# Nanobody binding to a Rhodobacterales DUF3775 protein

The target is a DUF3775 domain-containing protein from Rhodobacterales. Its site combines helical residues, including Trp46, Arg49, Glu59, Leu63, Glu67 and Tyr75, with loops around Gly50 to Asp56 and His68 to Ala70.

Target sequence: MLDISLAKIVRVIALAREYGSDGVSTRRYISELNEDEQSSLVALMWVGRGSYAPDDIEEARRLAVAEHTAPTETYLGGEPQLADMLEDGLDAMEINVADAEDHLRERP

Starting nanobody, a 116-residue VHH: EVQLQASGGGLVQAGGSLRLSCAASRSLFSNYPVGWYRQAPGKQRELVASITSDGRTYYPDSVKGRFAISRDNAENTVYLQMNSLKPEDTAVYYCNTMVPYRPNFWGQGTQVTVSS

The predicted pose of the binder on its target:
């Protein structure tokens, strides 16, 4: 279960596509997310790049918290494919606007 | 810090095959996913394959079905089998461990050139 809204995930994707993953706007937005949101974003990226199965998303999020040894915006900003990996993560989790409920309380 | 050496590059005709190797000097290799990346001149470096310590693989659509990654944890080595090569696969190929929150350190890589 992710502790970040779909709207915020989509916003990161949009910023990364327009300004780059390491762009000032992208890094600033990520840095202003709280720790639960940041760890959820990292876990989603790891699912999207195949490091974790979708069913293991909670394990991935716990590792992101436990291994948080550098700023999240610096780590994610170093991944030029960030937007693609987040989208692939959403797809792997079978998340869409119509099915989002308690986990991703998002309105388009 | 794990040090990785990518090797096996060369010149190959379109449609051909090539096998790259990525060897590590330490067993830390077996605890983390390993990624193969490539960078063509003027382009950003991109992930083209990854494999977890328990053998789960990932490929972007551009290479899916043509590239196969495998690992030998006893030998601390990861391989990238590249089949049906195309001119757009021409790039310097790198390997790295995918350690949480650690920045990648990019060594020399190995040049792959696919002629038409």
């Amino acid at each position: 279960m992710l502790d970040i809204s779909l709207a915020k995930i989509v916003r990161v994707i949009a910023l990364a596509r327009e300004y780059g993953s390491d762009g000032v706007s992208t890094r600033r937005y990520i840095s202003e997310l709280n720790e639960d949101e940041q760890s959820s974003l990292v876990a989603l990226m790891w699912v999207g790049r195949g490091s974790y199965a979708p069913d293991d998303i909670e394990e991935a999020r716990r590792l992101a918290v436990a291994e948080h040894t550098a700023p999240t915006e610096t780590y994610l900003g170093g991944e030029p494919q960030l937007a693609d990996m987040l989208e692939d993560g959403l797809d792997a989790m079978e998340i869409n606007v119509a099915d989002a409920e308690d986990h991703l309380r998002e309105r388009p | 810090e794990v040090q990785l050496q990518a090797s096996g590059g060369g010149l190959v005709q379109a449609g051909g095959s090539l096998r790259l190797s990525c060897a590590a000097s330490r067993s830390l290799f077996s605890n983390y996913p390993v990624g193969w990346y490539r960078q063509a001149p003027g382009k950003q470096r991109e992930l083209v394959a990854s494999i977890t310590s328990d053998g789960r693989t990932y490929y972007p659509d551009s290479v899916k079905g043509r590239f196969a990654i495998s690992r030998d944890n006893a030998e601390n080595t990861v391989y990238l089998q590249m089949n049906s090569l195309k001119p757009e696969d021409t790039a310097v190929y790198y390997c790295n461990t995918m350690v949480p929150y650690r920045p990648n350190f990019w060594g020399q890589g190995t040049q792959v050139t696919v002629s038409s």

All structures and binding outcomes here are computer predictions, with nothing measured. Numbering is sequential along each chain and follows no antibody scheme. Mutations are always in the binder, and target residues are labelled as such. Each round is built on and compared with the reference, the best design so far.

## CDR2 and the flanks of CDR3

Round 1 makes T52S and R56G in CDR2 and N104D in CDR3. For this set, predicted binding is lower, and the starting design remains the reference. Thr52 rests against target Ser51 and Arg56 against target Ala53, whereas their smaller replacements hold no lasting contact. Asp104 gains a salt bridge to target Arg49 but sits near the like charge of target Glu79. The binder also shifts, losing framework contacts with target Pro80 and Gln81. These losses may outweigh the new bridge.

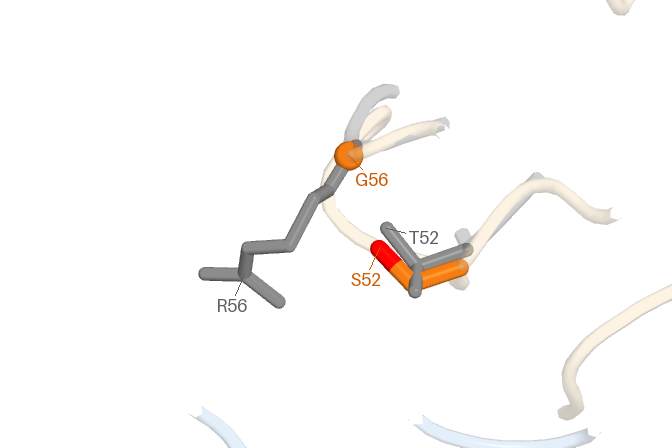
R56G and T52S, with the old binder laid onto the new pose, old side chains gray and new ones orange; target residues, blue in close-ups, are too distant to appear here. Throughout, dashed lines are the polar contacts of just the one model drawn; a bond that most other predictions lack is treated as absent in the text.

Round 2 makes N31K, M98L, R102Y and N104D. This variant is predicted to bind better and becomes the reference, carrying all four forward. In CDR3, Met98 lies against target Arg49, while Leu98 meets target Trp46, Ser51 and Tyr52, a partly aromatic surface suited to a branched hydrophobic side chain. Asp104 again pairs with target Arg49. Lys31 has no stable partner, and Tyr102 only grazes the target. The pose shifts, bringing CDR1 residues Tyr32 and Pro33 onto target Leu63 and Tyr52, respectively. The added packing and salt bridge plausibly help, but no mutation is isolated.

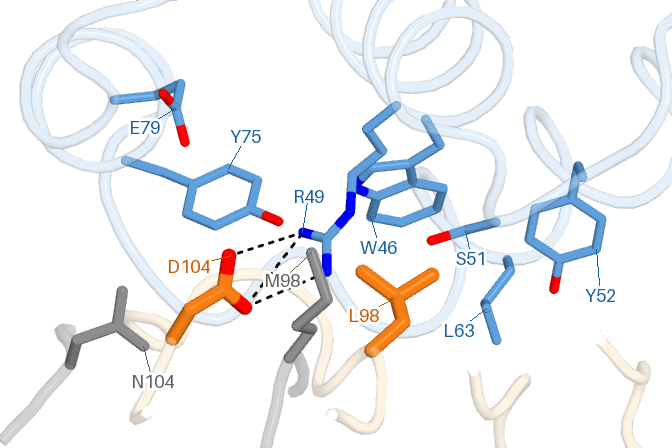
M98L and N104D with target Trp46, Arg49, Ser51, Tyr52 and Glu79.

## The CDR3 tip and CDR2 side chains

Round 3 makes S50Q, L98N, P100L and Y102M. The set is a large predicted loss for binding and is dropped. In the reference, Ser50 hydrogen-bonds to the backbone of target Gly50, and Pro100 nestles among target Trp46, Leu63 and Glu67. The variant cannot be placed reliably, so its contacts are unknown. A polar Asn98 may suit the aromatic surface poorly, and losing the proline ring may loosen CDR3.

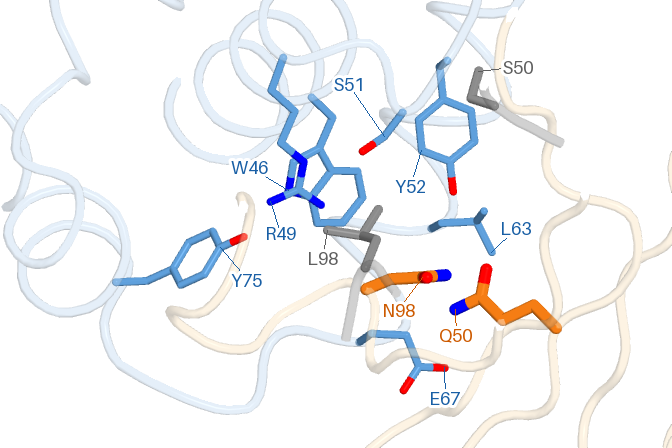
L98N and S50Q with target Trp46, Arg49, Ser51 and Tyr52.

Round 4 makes L98W, P100W, Y101L and Y102W, all in CDR3. With these in place, the binder is predicted to fall far short of the reference, which stands. Tyr101 normally lies among target Val42, Ala64, Glu67, His68, Ala70, Thr72 and Tyr75, and hydrogen-bonds to the backbone of target Ala64. Leucine has neither its ring nor its hydroxyl, and the bulky tryptophans may crowd the loop. No dependable pose emerges to distinguish these explanations.

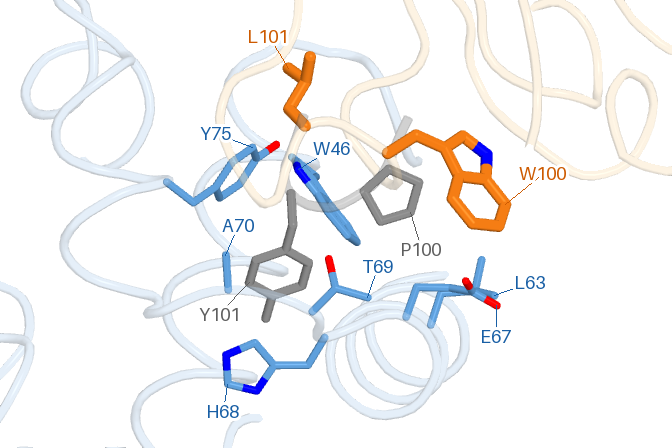
Y101L and P100W with target Trp46, Leu63, Glu67, His68 and Tyr75.

Round 5 makes R56K, L98M, P100K and Y101W. Set against the reference, the variant has far inferior computed binding and is discarded. Its position on the target is uncertain. Lys56 keeps the charge with which Arg56 bridges to target Asp56 and Glu59, and Met98 is accommodated in the starting design. Suspicion therefore falls on the tip, where a flexible, charged lysine replaces proline and a larger ring replaces tyrosine.

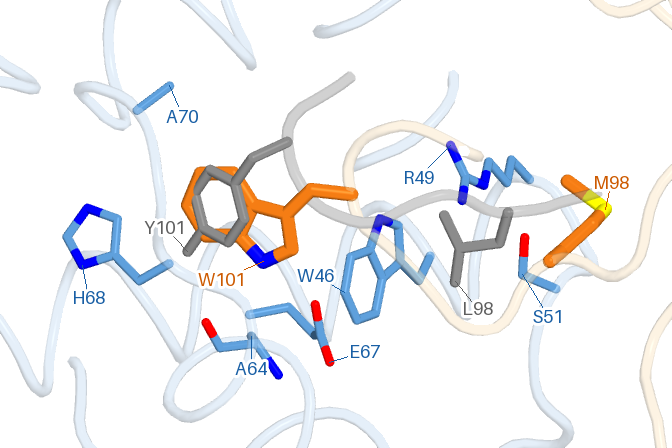
Y101W and L98M with target Trp46, Arg49, Ala64, Glu67 and His68.

Round 6 makes L28I and T52S. For this pair, modelled binding is lower, and neither is kept. Position 28 in CDR1 has no lasting contact with either side chain. Thr52 leans on target Tyr52, and Ser52, a methyl group smaller, loses that contact. This is the likelier cost in this background, even though binder Asp54 no longer sits near the like charge of target Glu59.

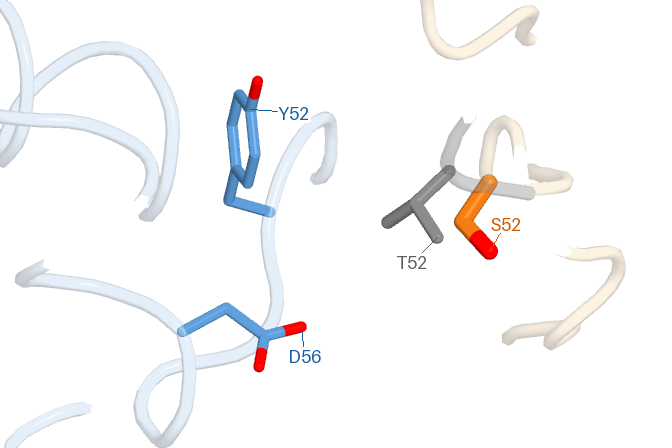
T52S with target Tyr52 and Asp56.

Round 7 makes Y101I and Y102V. The pair amounts to a large loss in predicted binding, so the reference holds. No reliable bound arrangement is found. Tyr102 only brushes target Thr69 and Tyr75, whereas Tyr101 is extensively packed, which points to position 101 as the probable cause. A short, branched isoleucine is unlikely to fill the space of a flat aromatic ring.

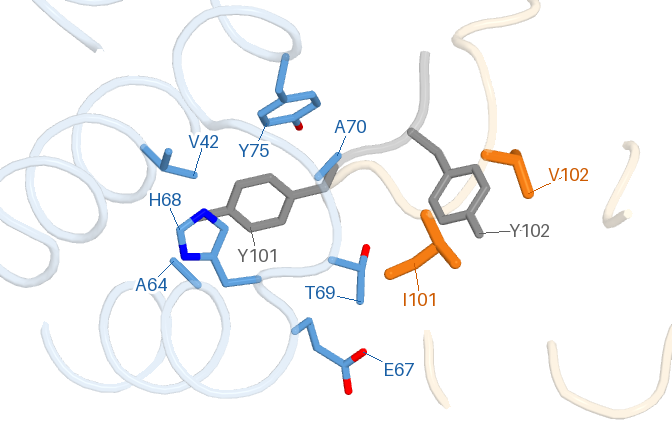
Y101I and Y102V, laid onto the earlier design's pose, with target Val42, Ala64, Glu67, Thr69 and Tyr75.

Round 8 makes S50G, L98R, V99I and Y102L. With these mutations, the binder is expected to underperform the reference by a wide margin, and none is retained. The pose is unresolved. Val99 and Tyr102 are peripheral in the reference, so the other changes look more consequential. Gly50 lacks a hydroxyl to offer the backbone of target Gly50, and Arg98 puts a positive charge at a packing position near target Arg49.

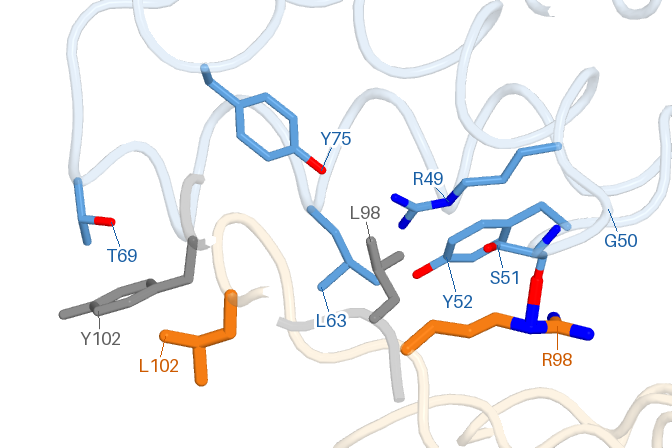
L98R and Y102L with target Arg49, Ser51, Tyr52, Thr69 and Tyr75.

Round 9 makes S50I, Y101I, Y102Q and D104E. Compared with the reference, predicted binding is far inferior, and the set is dropped. Glu104 preserves the charge that pairs with target Arg49, though without a trustworthy pose the bridge's fate is unknown. The isoleucines remove the Ser50 hydroxyl and the Tyr101 ring, possibly weakening both ends of the site at once.

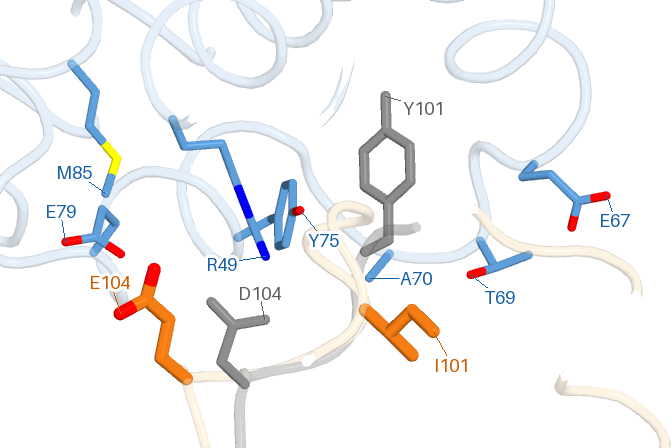
Y101I and D104E, laid onto the earlier design's pose, with target Arg49, Glu67, Tyr75 and Glu79.

## The CDR2 turn and its surroundings

Round 10 makes T52S, D54G and R56G. For this set, predicted binding is much higher, and all three enter the new reference. Previously, Asp54 sits near the like charge of target Glu59, while Arg56 forms salt bridges with target Asp56 and Glu59. Those bridges now give way to hydrogen bonds to target Glu59 from Ser52, Ser53 and the backbones of Ser53 and Gly54. Ser52 also keeps the packing on target Tyr52. The gain comes despite Leu98 leaving target Ser51 and Tyr52, and Tyr101 losing its hydrogen bond.

T52S also appears in the losing variants of rounds 1 and 6, the former with R56G, and both retain Asp54. A reasonable inference is that removing the acid and trimming the turn work together, letting the loop close around the target carboxylate.

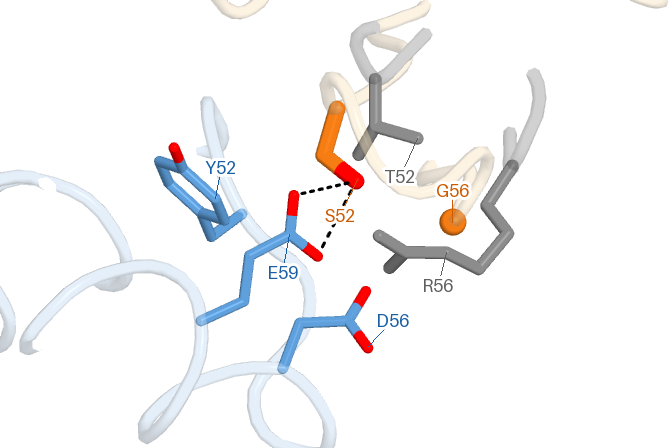
T52S and R56G with target Tyr52, Asp56 and Glu59.

Round 11 makes K31R, G56F, Y58N and Y101N. This variant is predicted to bind much worse and is set aside. It has no well-defined pose. Small polar asparagines replace both Tyr58, which covers target Gly50, and the extensively packed Tyr101, while Phe56 returns bulk to the turn. Lost aromatic packing is a plausible cause, although the effects cannot be separated.

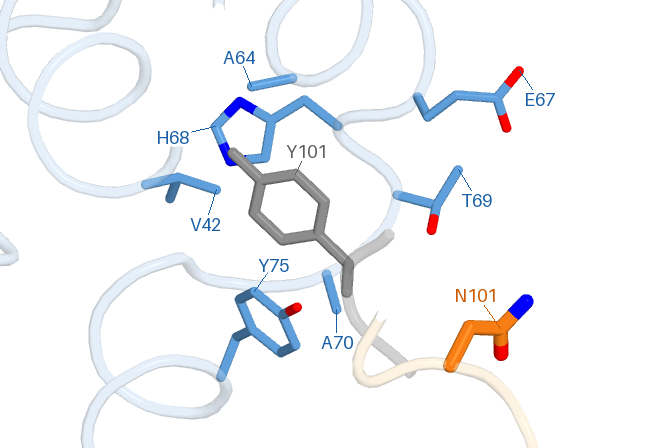
Y101N, laid onto the earlier design's pose, with target Val42, Ala64, Glu67, His68 and Tyr75.

Round 12 makes V34M and S53G. The pair is a predicted gain for binding, and the variant becomes the reference. Neither Val34 nor Met34 in CDR1 holds a target contact. Ser53 hydrogen-bonds to target Glu59, whereas Gly53 only skims it. The contacts at these positions do not explain the gain; altered internal packing or turn geometry is possible.

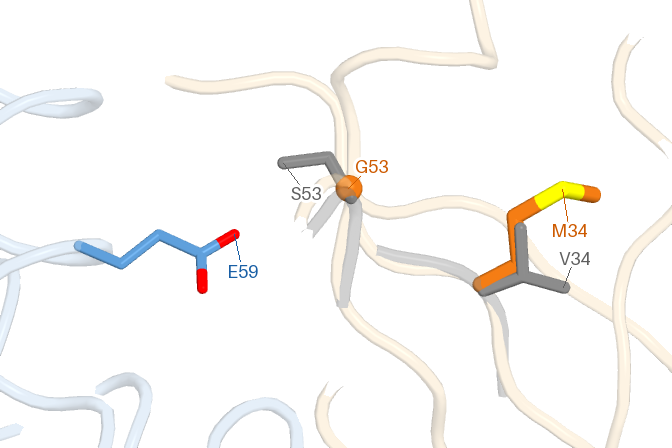
S53G and V34M with target Glu59.

## CDR1 and CDR3 around target Trp46, Leu63 and Glu67

Round 13 makes P33V, Y58S and P100Q. With these in place, modelled binding falls far below the reference, which is kept. In the reference, Pro33 meets target Tyr52, Tyr58 covers target Gly50 and Ala53, and Pro100 sits against target Trp46, Leu63 and Glu67. The variant cannot be positioned with confidence. Each mutation removes a packing ring, and replacing the prolines may also relax their loops.

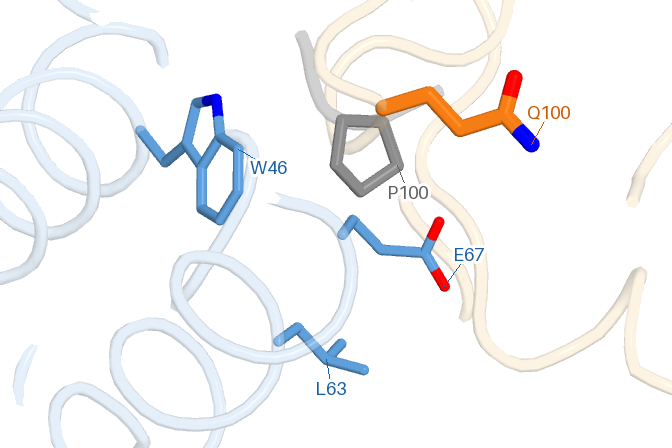
P100Q with target Trp46, Leu63 and Glu67.

Round 14 makes L98M and P100N. Against the reference, computed binding is far inferior, and the pair is discarded. Leu98 rests on target Trp46 and Arg49 beforehand, and no reliable pose remains afterwards. Since the starting design docks with Met98, P100N is the stronger suspect. A polar amide probably substitutes poorly for a rigid nonpolar ring beside target Trp46 and Leu63.

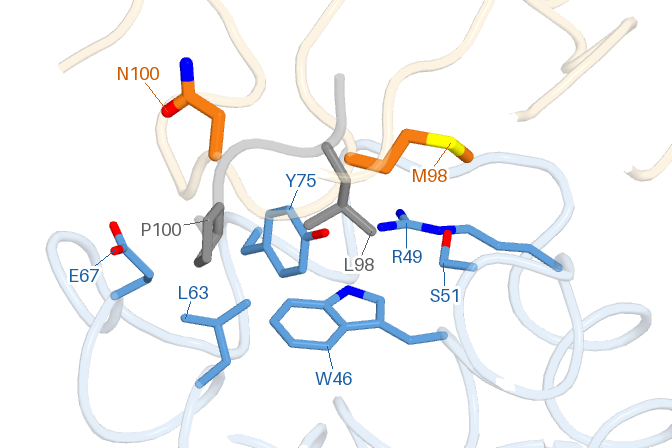
L98M and P100N with target Trp46, Arg49, Leu63 and Glu67.

Round 15 makes S30D, K31F and L98P. For this set, expected binding is much lower, leaving the reference unchanged. Position 30 stays out of steady contact. Lys31 by now forms a salt bridge with target Glu67, which Phe31 trades for packing on target Leu63. Pro98 retains target Arg49 but loses target Trp46, and may distort the CDR3 backbone. New contacts from Pro33 to target Ser51 and Tyr58 to target Pro54 apparently fail to compensate.

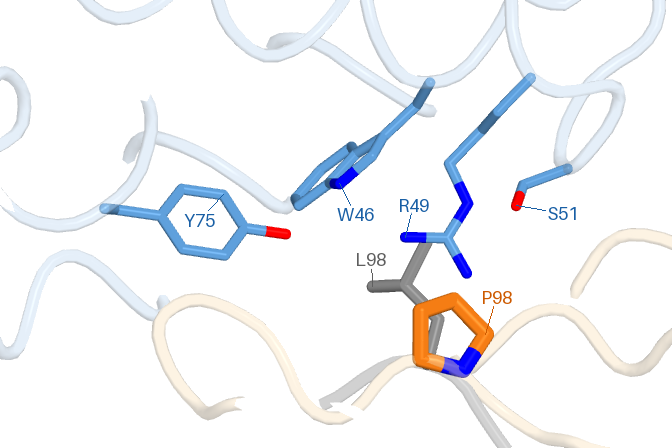
L98P with target Trp46, Arg49, Ser51 and Tyr75.

Round 16 makes Y32E and Y102M. This variant is predicted to bind much worse and is not kept. Tyr32 lies against target Leu63 and Glu67 and hydrogen-bonds to the latter. Glu32 keeps none of this, and its charge may be repelled by that glutamate. Position 102 merely grazes target Tyr75 either way, making Y32E the likelier cause. Elsewhere, Leu98 loses target Arg49, while Tyr101 regains its hydrogen bond to target Ala64.

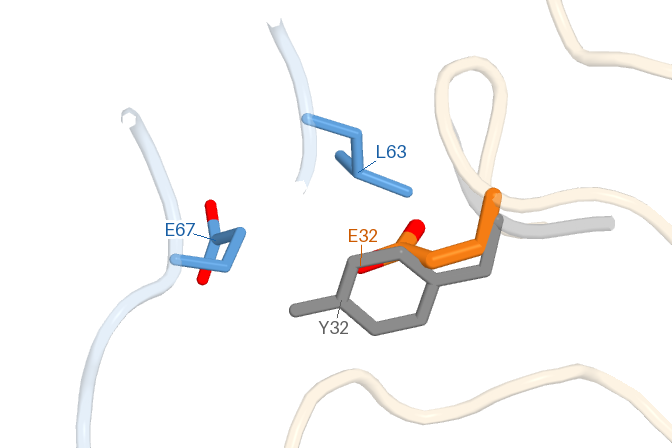
Y32E with target Leu63 and Glu67.

## The whole interface

The best design overall comes from round 12 and is predicted to bind far better than the start, with a confidently modelled interface. It carries N31K, V34M, T52S, S53G, D54G, R56G, M98L, R102Y and N104D.

Final sequence: EVQLQASGGGLVQAGGSLRLSCAASRSLFSKYPMGWYRQAPGKQRELVASISGGGGTYYPDSVKGRFAISRDNAENTVYLQMNSLKPEDTAVYYCNTLVPYYPDFWGQGTQVTVSS

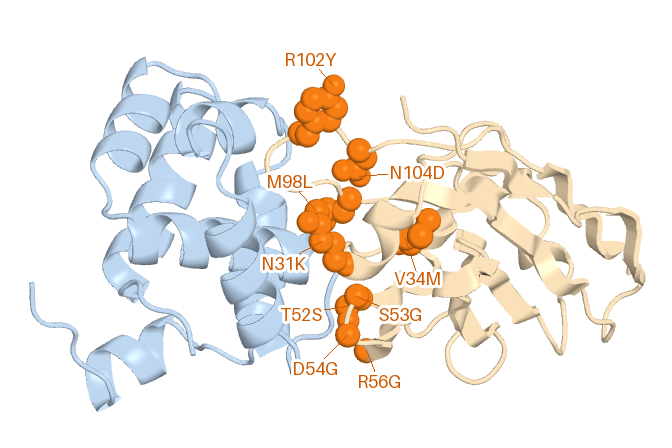
The final complex, with the target pale blue, the binder pale orange and side chains that differ from the start as orange spheres.

In CDR3, the predictions favor a rigid Pro100 against target Trp46 and Leu63, and an aromatic Tyr101 among target Val42, Ala64, His68 and Tyr75. Every variant replacing either has much poorer predicted binding, though always alongside other mutations. Hydrophobic Leu98 on target Trp46 and acidic Asp104 opposite target Arg49 flank this tip.

In CDR1, they favor positive Lys31 and hydrogen-bonding, aromatic Tyr32 beside target Glu67, with Pro33 on target Tyr52. In CDR2, they favor a small, uncharged turn in which Ser52 and the Gly54 backbone bond to target Glu59. The Ser50 hydroxyl, the Tyr58 ring and framework Leu47 hold the loop around target Gly50.

The predictions argue against acidic side chains facing target Glu59 or Glu67, against polar, charged, very bulky or proline residues at binder position 98, and against shortening Thr52 while Asp54 remains. Above all, they favor leaving Pro100 and Tyr101 intact.